The binder covers a surface of the DUF3108 domain-containing protein from Alphaproteobacteria that runs from a set of strands across neighbouring loops to a helix, mixing hydrophobic patches with basic side chains. It is a 72-residue minibinder and meets this surface with its second helix.

Target sequence: MMDRANLSRYRQSLTARVAALCVAGAVLASCYMPARFDAEIELDRQGYYSLKFDGYMVDVGLYKGLVIDKTVSPAEEKEKAAIIERDFRRETSTKDFKYYREGHFKVNWERSGDLLDVKTVTFVRRNELIFHLKYVENSGYIVMEGKSLTKDNRQRLKNMGLDTNGQIRVKTDMPIKSHNAHEEKKDPRDPRYKWLVWNISTIMQGQPRAIFIIE

Starting binder: SREEKERRLAELQKEMEAAQARVQELEAEKAARDAAGAGPDDPINKELEKAKLNLYDIEDAFYDVKDSIILG

Computed backbone of the complex, before any changes:
Amino acid sequence: MMDRANLSRYRQSLTARVAALCVAGAVLASCYMPARFDAEIELDRQGYYSLKFDGYMVDVGLYKGLVIDKTVSPAEEKEKAAIIERDFRRETSTKDFKYYREGHFKVNWERSGDLLDVKTVTFVRRNELIFHLKYVENSGYIVMEGKSLTKDNRQRLKNMGLDTNGQIRVKTDMPIKSHNAHEEKKDPRDPRYKWLVWNISTIMQGQPRAIFIIE
Amino acid sequence: SREEKERRLAELQKEMEAAQARVQELEAEKAARDAAGAGPDDPINKELEKAKLNLYDIEDAFYDVKDSIILG
């Protein structure tokens, strides 16, 4: 039988463990990730861009509540999904954003513009595995980099039954300083352009990256 | 320092090449075992997965350093 001092110490330790787990879980629960997708980027040496995303994105918090914790009822699922659909559809870049099931949304998203003017553009917001394009002021570089998730967070998502696969393609006529794409090839229709291709088969793969030179 | 980053990058390059070669070796061995009738429970599958995860870690570290050198 534990005395009062030992019981208090035990309760403090348990409370600290639960609080730590809740904080870590809250961070992951506020993110979206692509499940299956196709992303295409065009980027020219004048700094004009065109971004297209087609596929599925997962609201991790809704998925966890439905599939793992089972704390979300069918009525709550419908209500939460409707709120999320309205929120994302307010953006003109969102061409379609429709609930499927288990926290998965079918997404069609397109955006084009002038990167030298806006400096930064991202795919569908809060997407942890999709990247942004950034003009690094006064450097002559445009940087494409994905959202960096820790190995632990990637493993946690995978352990919950979530994974990702898809393809990311970049078409550009800019010189390429560095990239980690799986393929680099000339456009057969226009030799001024190159394609970079990333084939994503698991959430455990590192983020896509490229650095372009803009004159 | 830039010199320290360049030394680290050279180390990571060698590690990445070794990890790539290991994955290729295991992929070839897996293909041979699959052709001989091995199933999804063959130990080669876990070994290949482990090698791929190691490669991904090294690749990420390599590009962290490389991009840091480029961007200054």

All structures here, and every gain, loss or tie, are computational estimates rather than measurements. Each variant is built on and compared with the reference, the best design so far. Replacements are always in the binder.

## Variant 1: D60->Q

Binder D60 forms a salt bridge with target R209. The D60->Q variant is predicted to perform far worse than the starting reference. No reliable binding mode emerges, which suggests that the position needs aspartate's charge, its short reach, or both.

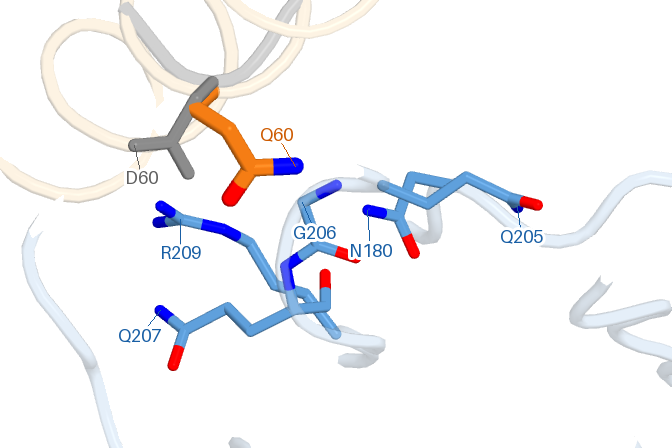
D60->Q laid onto the reference pose, with the old side chain gray, the new one orange and target residues, including Q207 and R209, blue. Only one of the repeated predictions is pictured each time, with dashes for its possible hydrogen bonds; the description keeps to bonds found in a majority of the models.

## Variant 2: D34->E

D34 sits in the binder's first helix, without steady target contact. With D34->E, predicted binding improves, and this becomes the reference. E34 makes no steady contact either, so the contacts do not explain the gain.

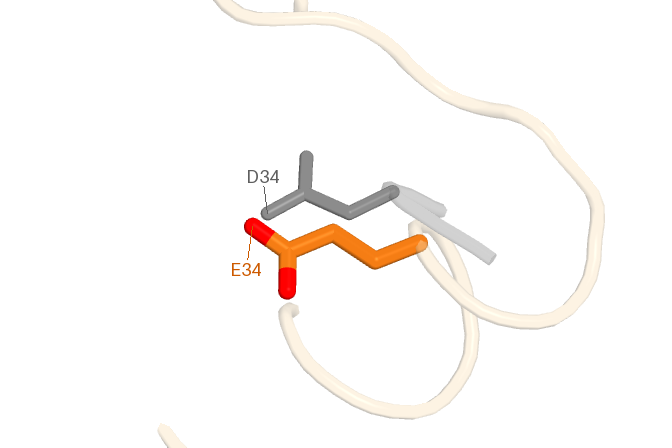
D34->E, with no target residue near enough to draw.

## Variant 3: D60->E, D64->E, K66->E

In the new reference, D60 hydrogen-bonds to the backbone of target Q207, D64 pairs with target R209, and K66 grazes target S178. With all three as glutamate, computed binding deteriorates.

E66 engages S178 and R209, and binder D57 gains a salt bridge to target K151. However, E60 only brushes target L149, E64 has no steady partner, and binder Y63 and D67 lose target H179 and I211, respectively. The new charge pairs apparently cannot offset these losses.

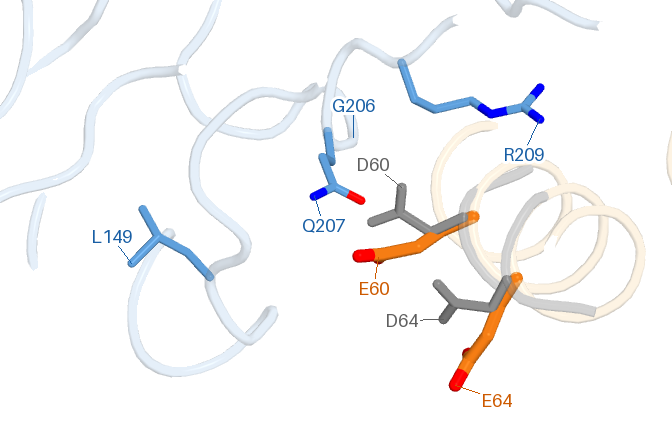
D60->E and D64->E beside target L149, Q207 and R209.

## Variant 4: D60->S

If serine replaces D60, the partner of the target's Q207 backbone, binding is expected to fall sharply. The binder cannot be placed with confidence. Since serine and glutamine both fare badly, polarity alone seems no substitute for the carboxylate.

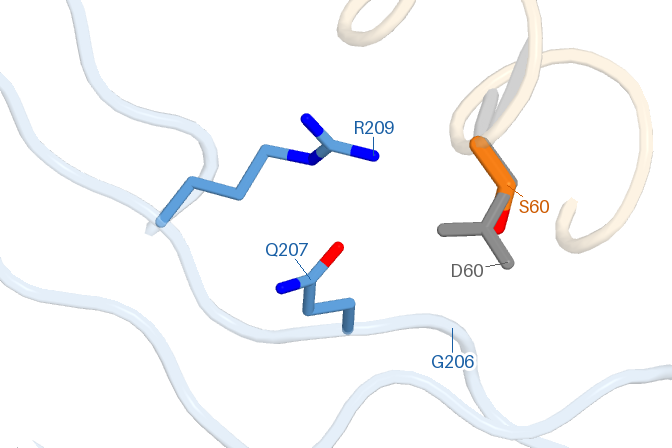
D60->S laid onto the reference pose, near target G206, Q207 and R209.

## Variant 5: I70->M

I70 nestles against target Y141, K177 and I211. The I70->M variant is predicted to perform far worse than the reference, and its placement is uncertain. Methionine is also hydrophobic, so these strands may favor isoleucine's compact, branched shape.

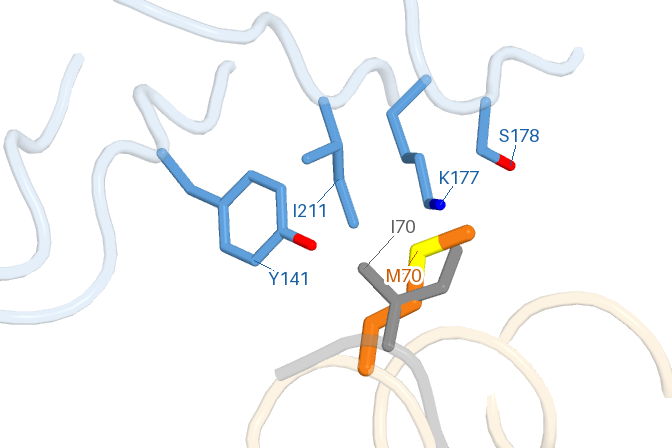
I70->M laid onto the reference pose, among target Y141, K177 and I211.

## Variant 6: I70->Y

Tyrosine replaces the same isoleucine, which lies against target Y141, K177 and I211. Modelled binding deteriorates greatly versus the reference. No dependable complex results, perhaps because the ring is too bulky for this spot.

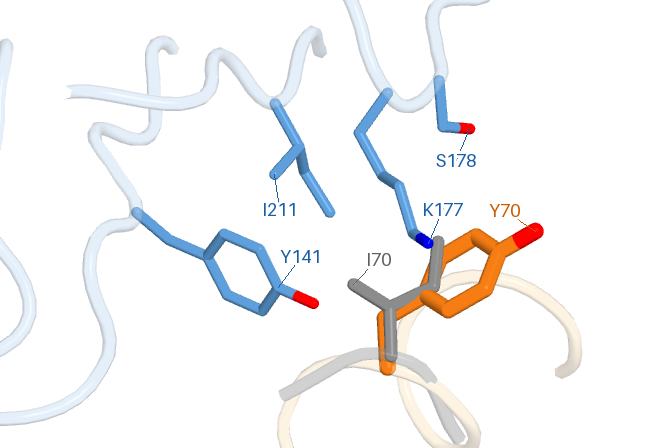
I70->Y with target Y141, K177, S178 and I211.

## Variant 7: D57->E, Y63->W, D67->N

D57 grazes target K151. Y63 rests on target H179, N180 and R209 and hydrogen-bonds to the H179 backbone, while D67 pairs with R209 and touches target I211. For this variant, predicted binding deteriorates.

E57 gains a salt bridge to K151, and W63 keeps the packing without the hydrogen bond. N67 stays on I211 but trades its salt bridge for a hydrogen bond to target S178, and binder D60 loses its bond to target Q207. The lost polar contacts plausibly outweigh the new ones.

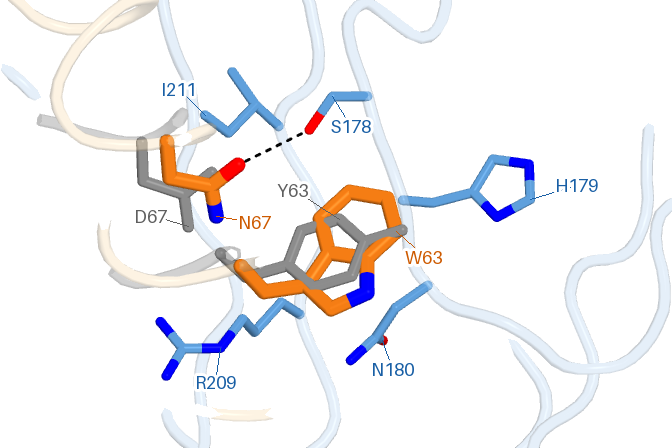
Y63->W and D67->N with target S178, H179, R209 and I211.

## Variant 8: D60->E, Y63->W, D67->F

D60 holds the target's Q207 backbone, Y63 covers target H179, N180 and R209, and D67 meets target R209 and I211. If all three replacements are applied, binding is expected to drop steeply. There is no trustworthy structure; added bulk and lost charge beside R209 may both contribute.

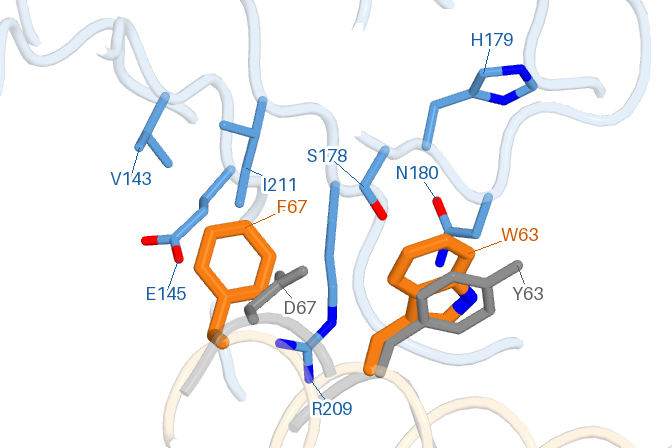
D67->F and Y63->W laid onto the reference pose, near target H179, R209 and I211.

## Variant 9: D60->L, Y63->S, I70->D

These replacements alter the residues that meet target Q207, H179 and Y141, respectively. The variant is predicted to perform far worse than the reference, with no clear docking arrangement. Losing a carboxylate, removing a ring and putting charge on a hydrophobic patch could each be costly.

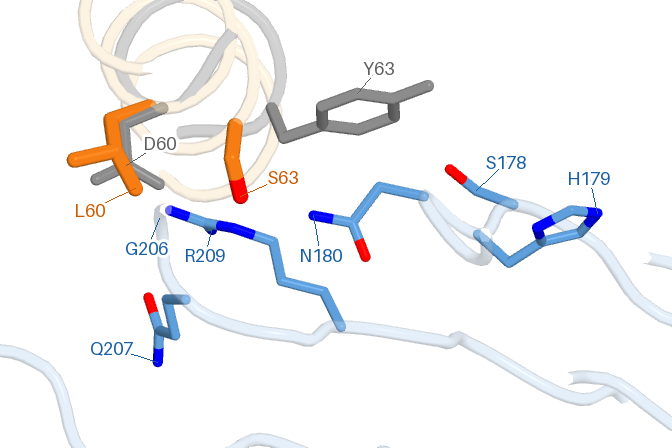
D60->L and Y63->S laid onto the reference pose, near target H179, Q207 and R209.

## Variant 10: D64->S

D64 forms a salt bridge with target R209. With D64->S, computed binding improves, and the replacement joins E34 in the reference.

S64 only brushes R209, and binder Y63 loses its contacts with target H179 and R209, so the contacts offer no direct explanation. Possibly this acid is surplus between binder D60 and D67, and removing it eases repulsion along the helix.

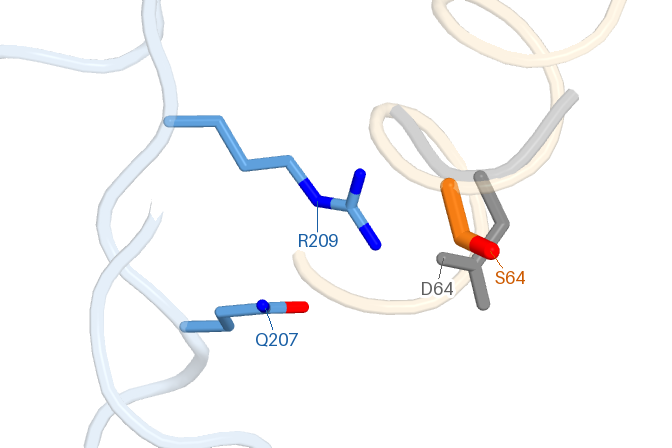
D64->S beside target Q207 and R209.

## Variant 11: L53->I, Y63->F, L71->E

L53 leans on target M204, Y63 now on target N180, and L71 on target Y141, V143 and I211. For this variant, predicted binding deteriorates severely, leaving no convincing complex. Glutamate on that hydrophobic patch is a plausible cause, though its effect is not isolated.

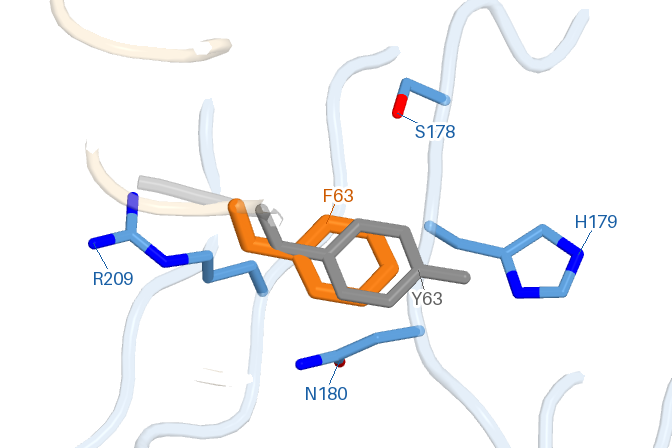
Y63->F laid onto the reference pose, near target H179, N180 and R209.

## Variant 12: L53->Y

L53 lies against target M204. If L53->Y is applied, binding is expected to stay about flat, and the reference is kept. The longer tyrosine retains M204 and also reaches target K158, without evident benefit.

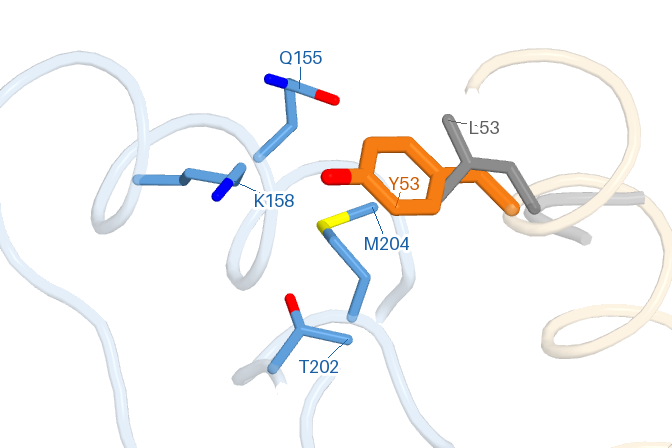
L53->Y with target K158, T202 and M204.

## Variant 13: Y63->F

Y63 rests on target N180. The Y63->F variant is predicted to perform on par with the reference and is not carried forward. F63 touches target H179 and N180. The hydroxyl seems dispensable here, where the bond to H179 is already absent.

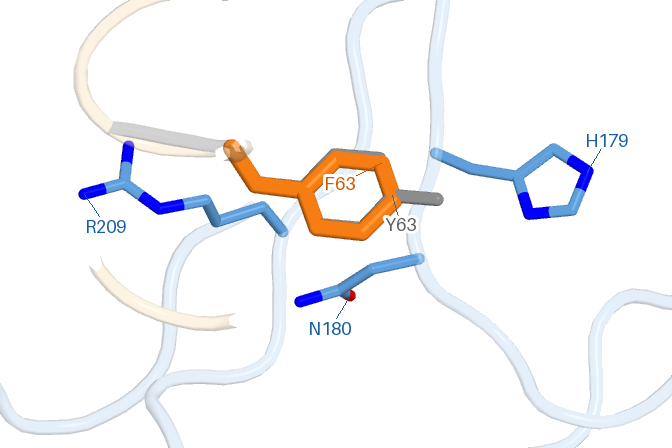
Y63->F with target H179, N180 and R209.

## Variant 14: I44->V, K50->Q, L53->Y

I44 and K50, in the second helix, have no steady target partners, while L53 touches target M204. With the three replacements, modelled binding improves, and all enter the reference.

V44 and Q50 still lack steady contacts, Y53 keeps M204, and binder Y56 loses target T202. The contacts leave the gain unexplained. Since L53->Y alone is neutral, the other replacements or the combination probably matter.

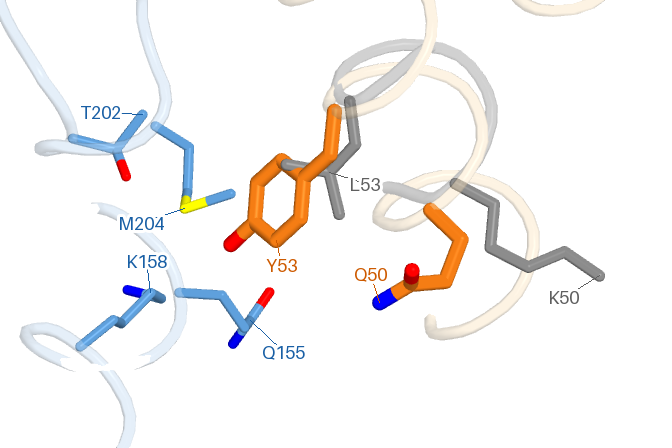
L53->Y and K50->Q with target Q155, K158, T202 and M204.

## Variant 15: K66->S

K66 only skims target S178. For the K66->S variant, predicted binding persists essentially unchanged, so lysine stays. Serine makes a similarly light contact, suggesting that this position contributes little.

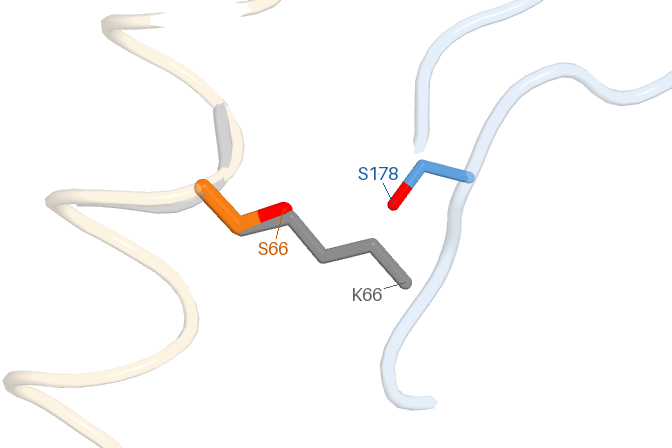
K66->S beside target S178.

## Variant 16: Y53->Q, N54->H, D60->E

Y53 contacts target M204, N54 grazes target K151, and D60 sits against target G206 while bonding to the Q207 backbone. If these replacements are applied, binding is expected to go far down. The binding mode is unresolved. Glutamate may be too long for this loop, although it is never tested alone.

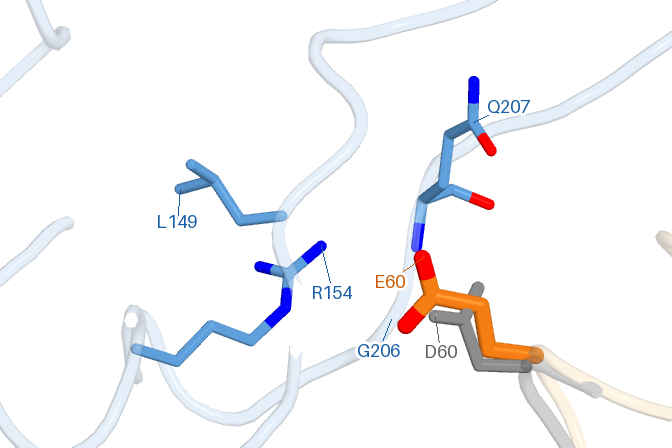
D60->E laid onto the reference pose, near target L149, G206 and Q207.

## Variant 17: Y63->F, I70->V, L71->T

Y63 touches target N180, while I70 and L71 together cover target Y141, V143, K177 and I211. The variant is predicted to perform far worse than the reference and has no reliable placement. Given the earlier tie for Y63->F, reduced hydrophobic coverage at 70 and 71 is the likelier cause.

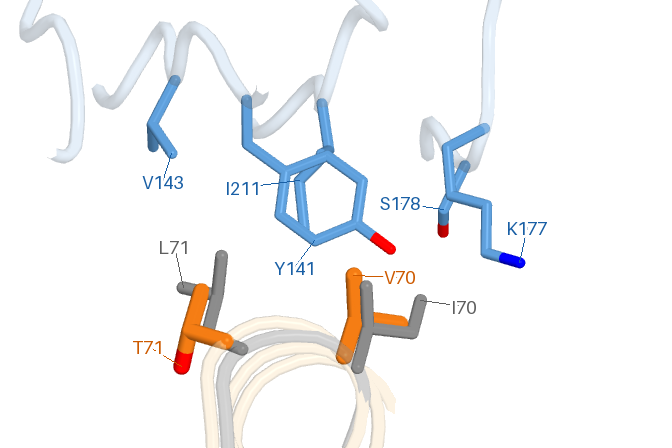
I70->V and L71->T laid onto the reference pose, near target Y141, V143, K177 and I211.

## Variant 18: Y63->F, S64->D, D67->L

Y63 rests on target N180, and S64 now hydrogen-bonds to target R209. D67 pairs with R209 and touches target I211, close to the like charge of target E145. With these replacements, computed binding deteriorates greatly.

The binder adopts a different pose. F63 meets target C31, E128, K147 and L149; D64 hydrogen-bonds to target T150 and N153; and L67 lies among target residues including V60, L149 and L157. Losing the R209 salt bridge may help dislodge it.

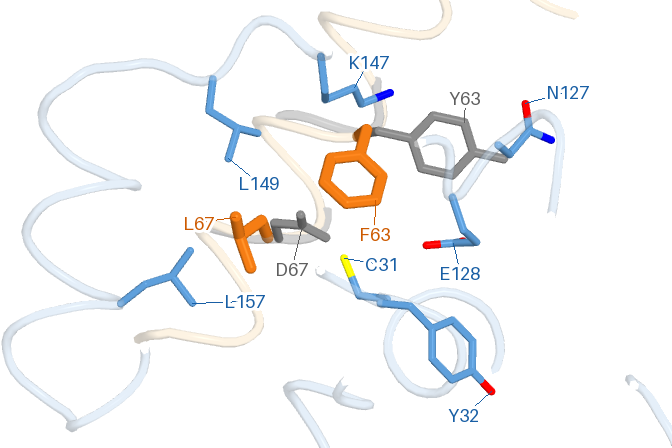
D67->L and Y63->F, with the old binder laid onto the new pose, near target C31, E128, L149 and L157.

## The design and its target

The best design is variant 14, which carries D34->E, I44->V, K50->Q, L53->Y and D64->S and is predicted to bind far better than the start.

Final binder: SREEKERRLAELQKEMEAAQARVQELEAEKAAREAAGAGPDDPVNKELEQAKYNLYDIEDAFYSVKDSIILG

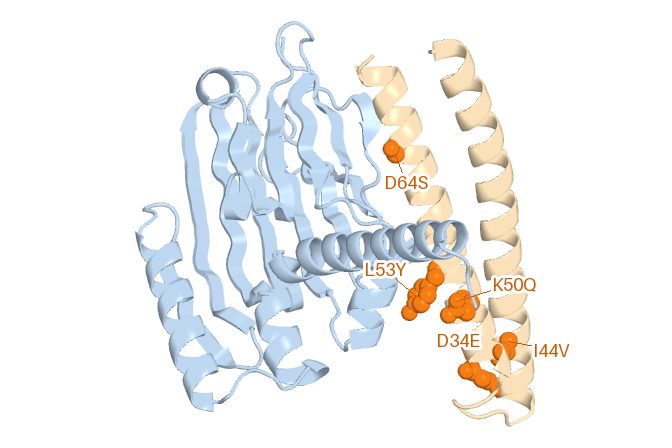
The whole final complex, with the target pale blue, the binder pale orange and side chains that differ from the start as orange spheres.

The predictions most clearly favor binder D60 against the target's G206 and Q207 loop, and binder I70 against target Y141, K177 and I211. Evidence from combined replacements also favors a hydrophobic leucine at 71 and an aspartate at 67 paired with target R209. Serine is preferred to aspartate at 64.

Binder position 63 accepts tyrosine or phenylalanine by target N180, 53 accepts leucine or tyrosine on target M204, and 66 accepts lysine or serine. Binder Y56 and D57 complete the interface but are never varied alone. The predictions argue against lengthening or neutralizing D60, reshaping I70, making 71 polar or removing the charge at 67, and they give no reason to assume that an added contact makes a better binder.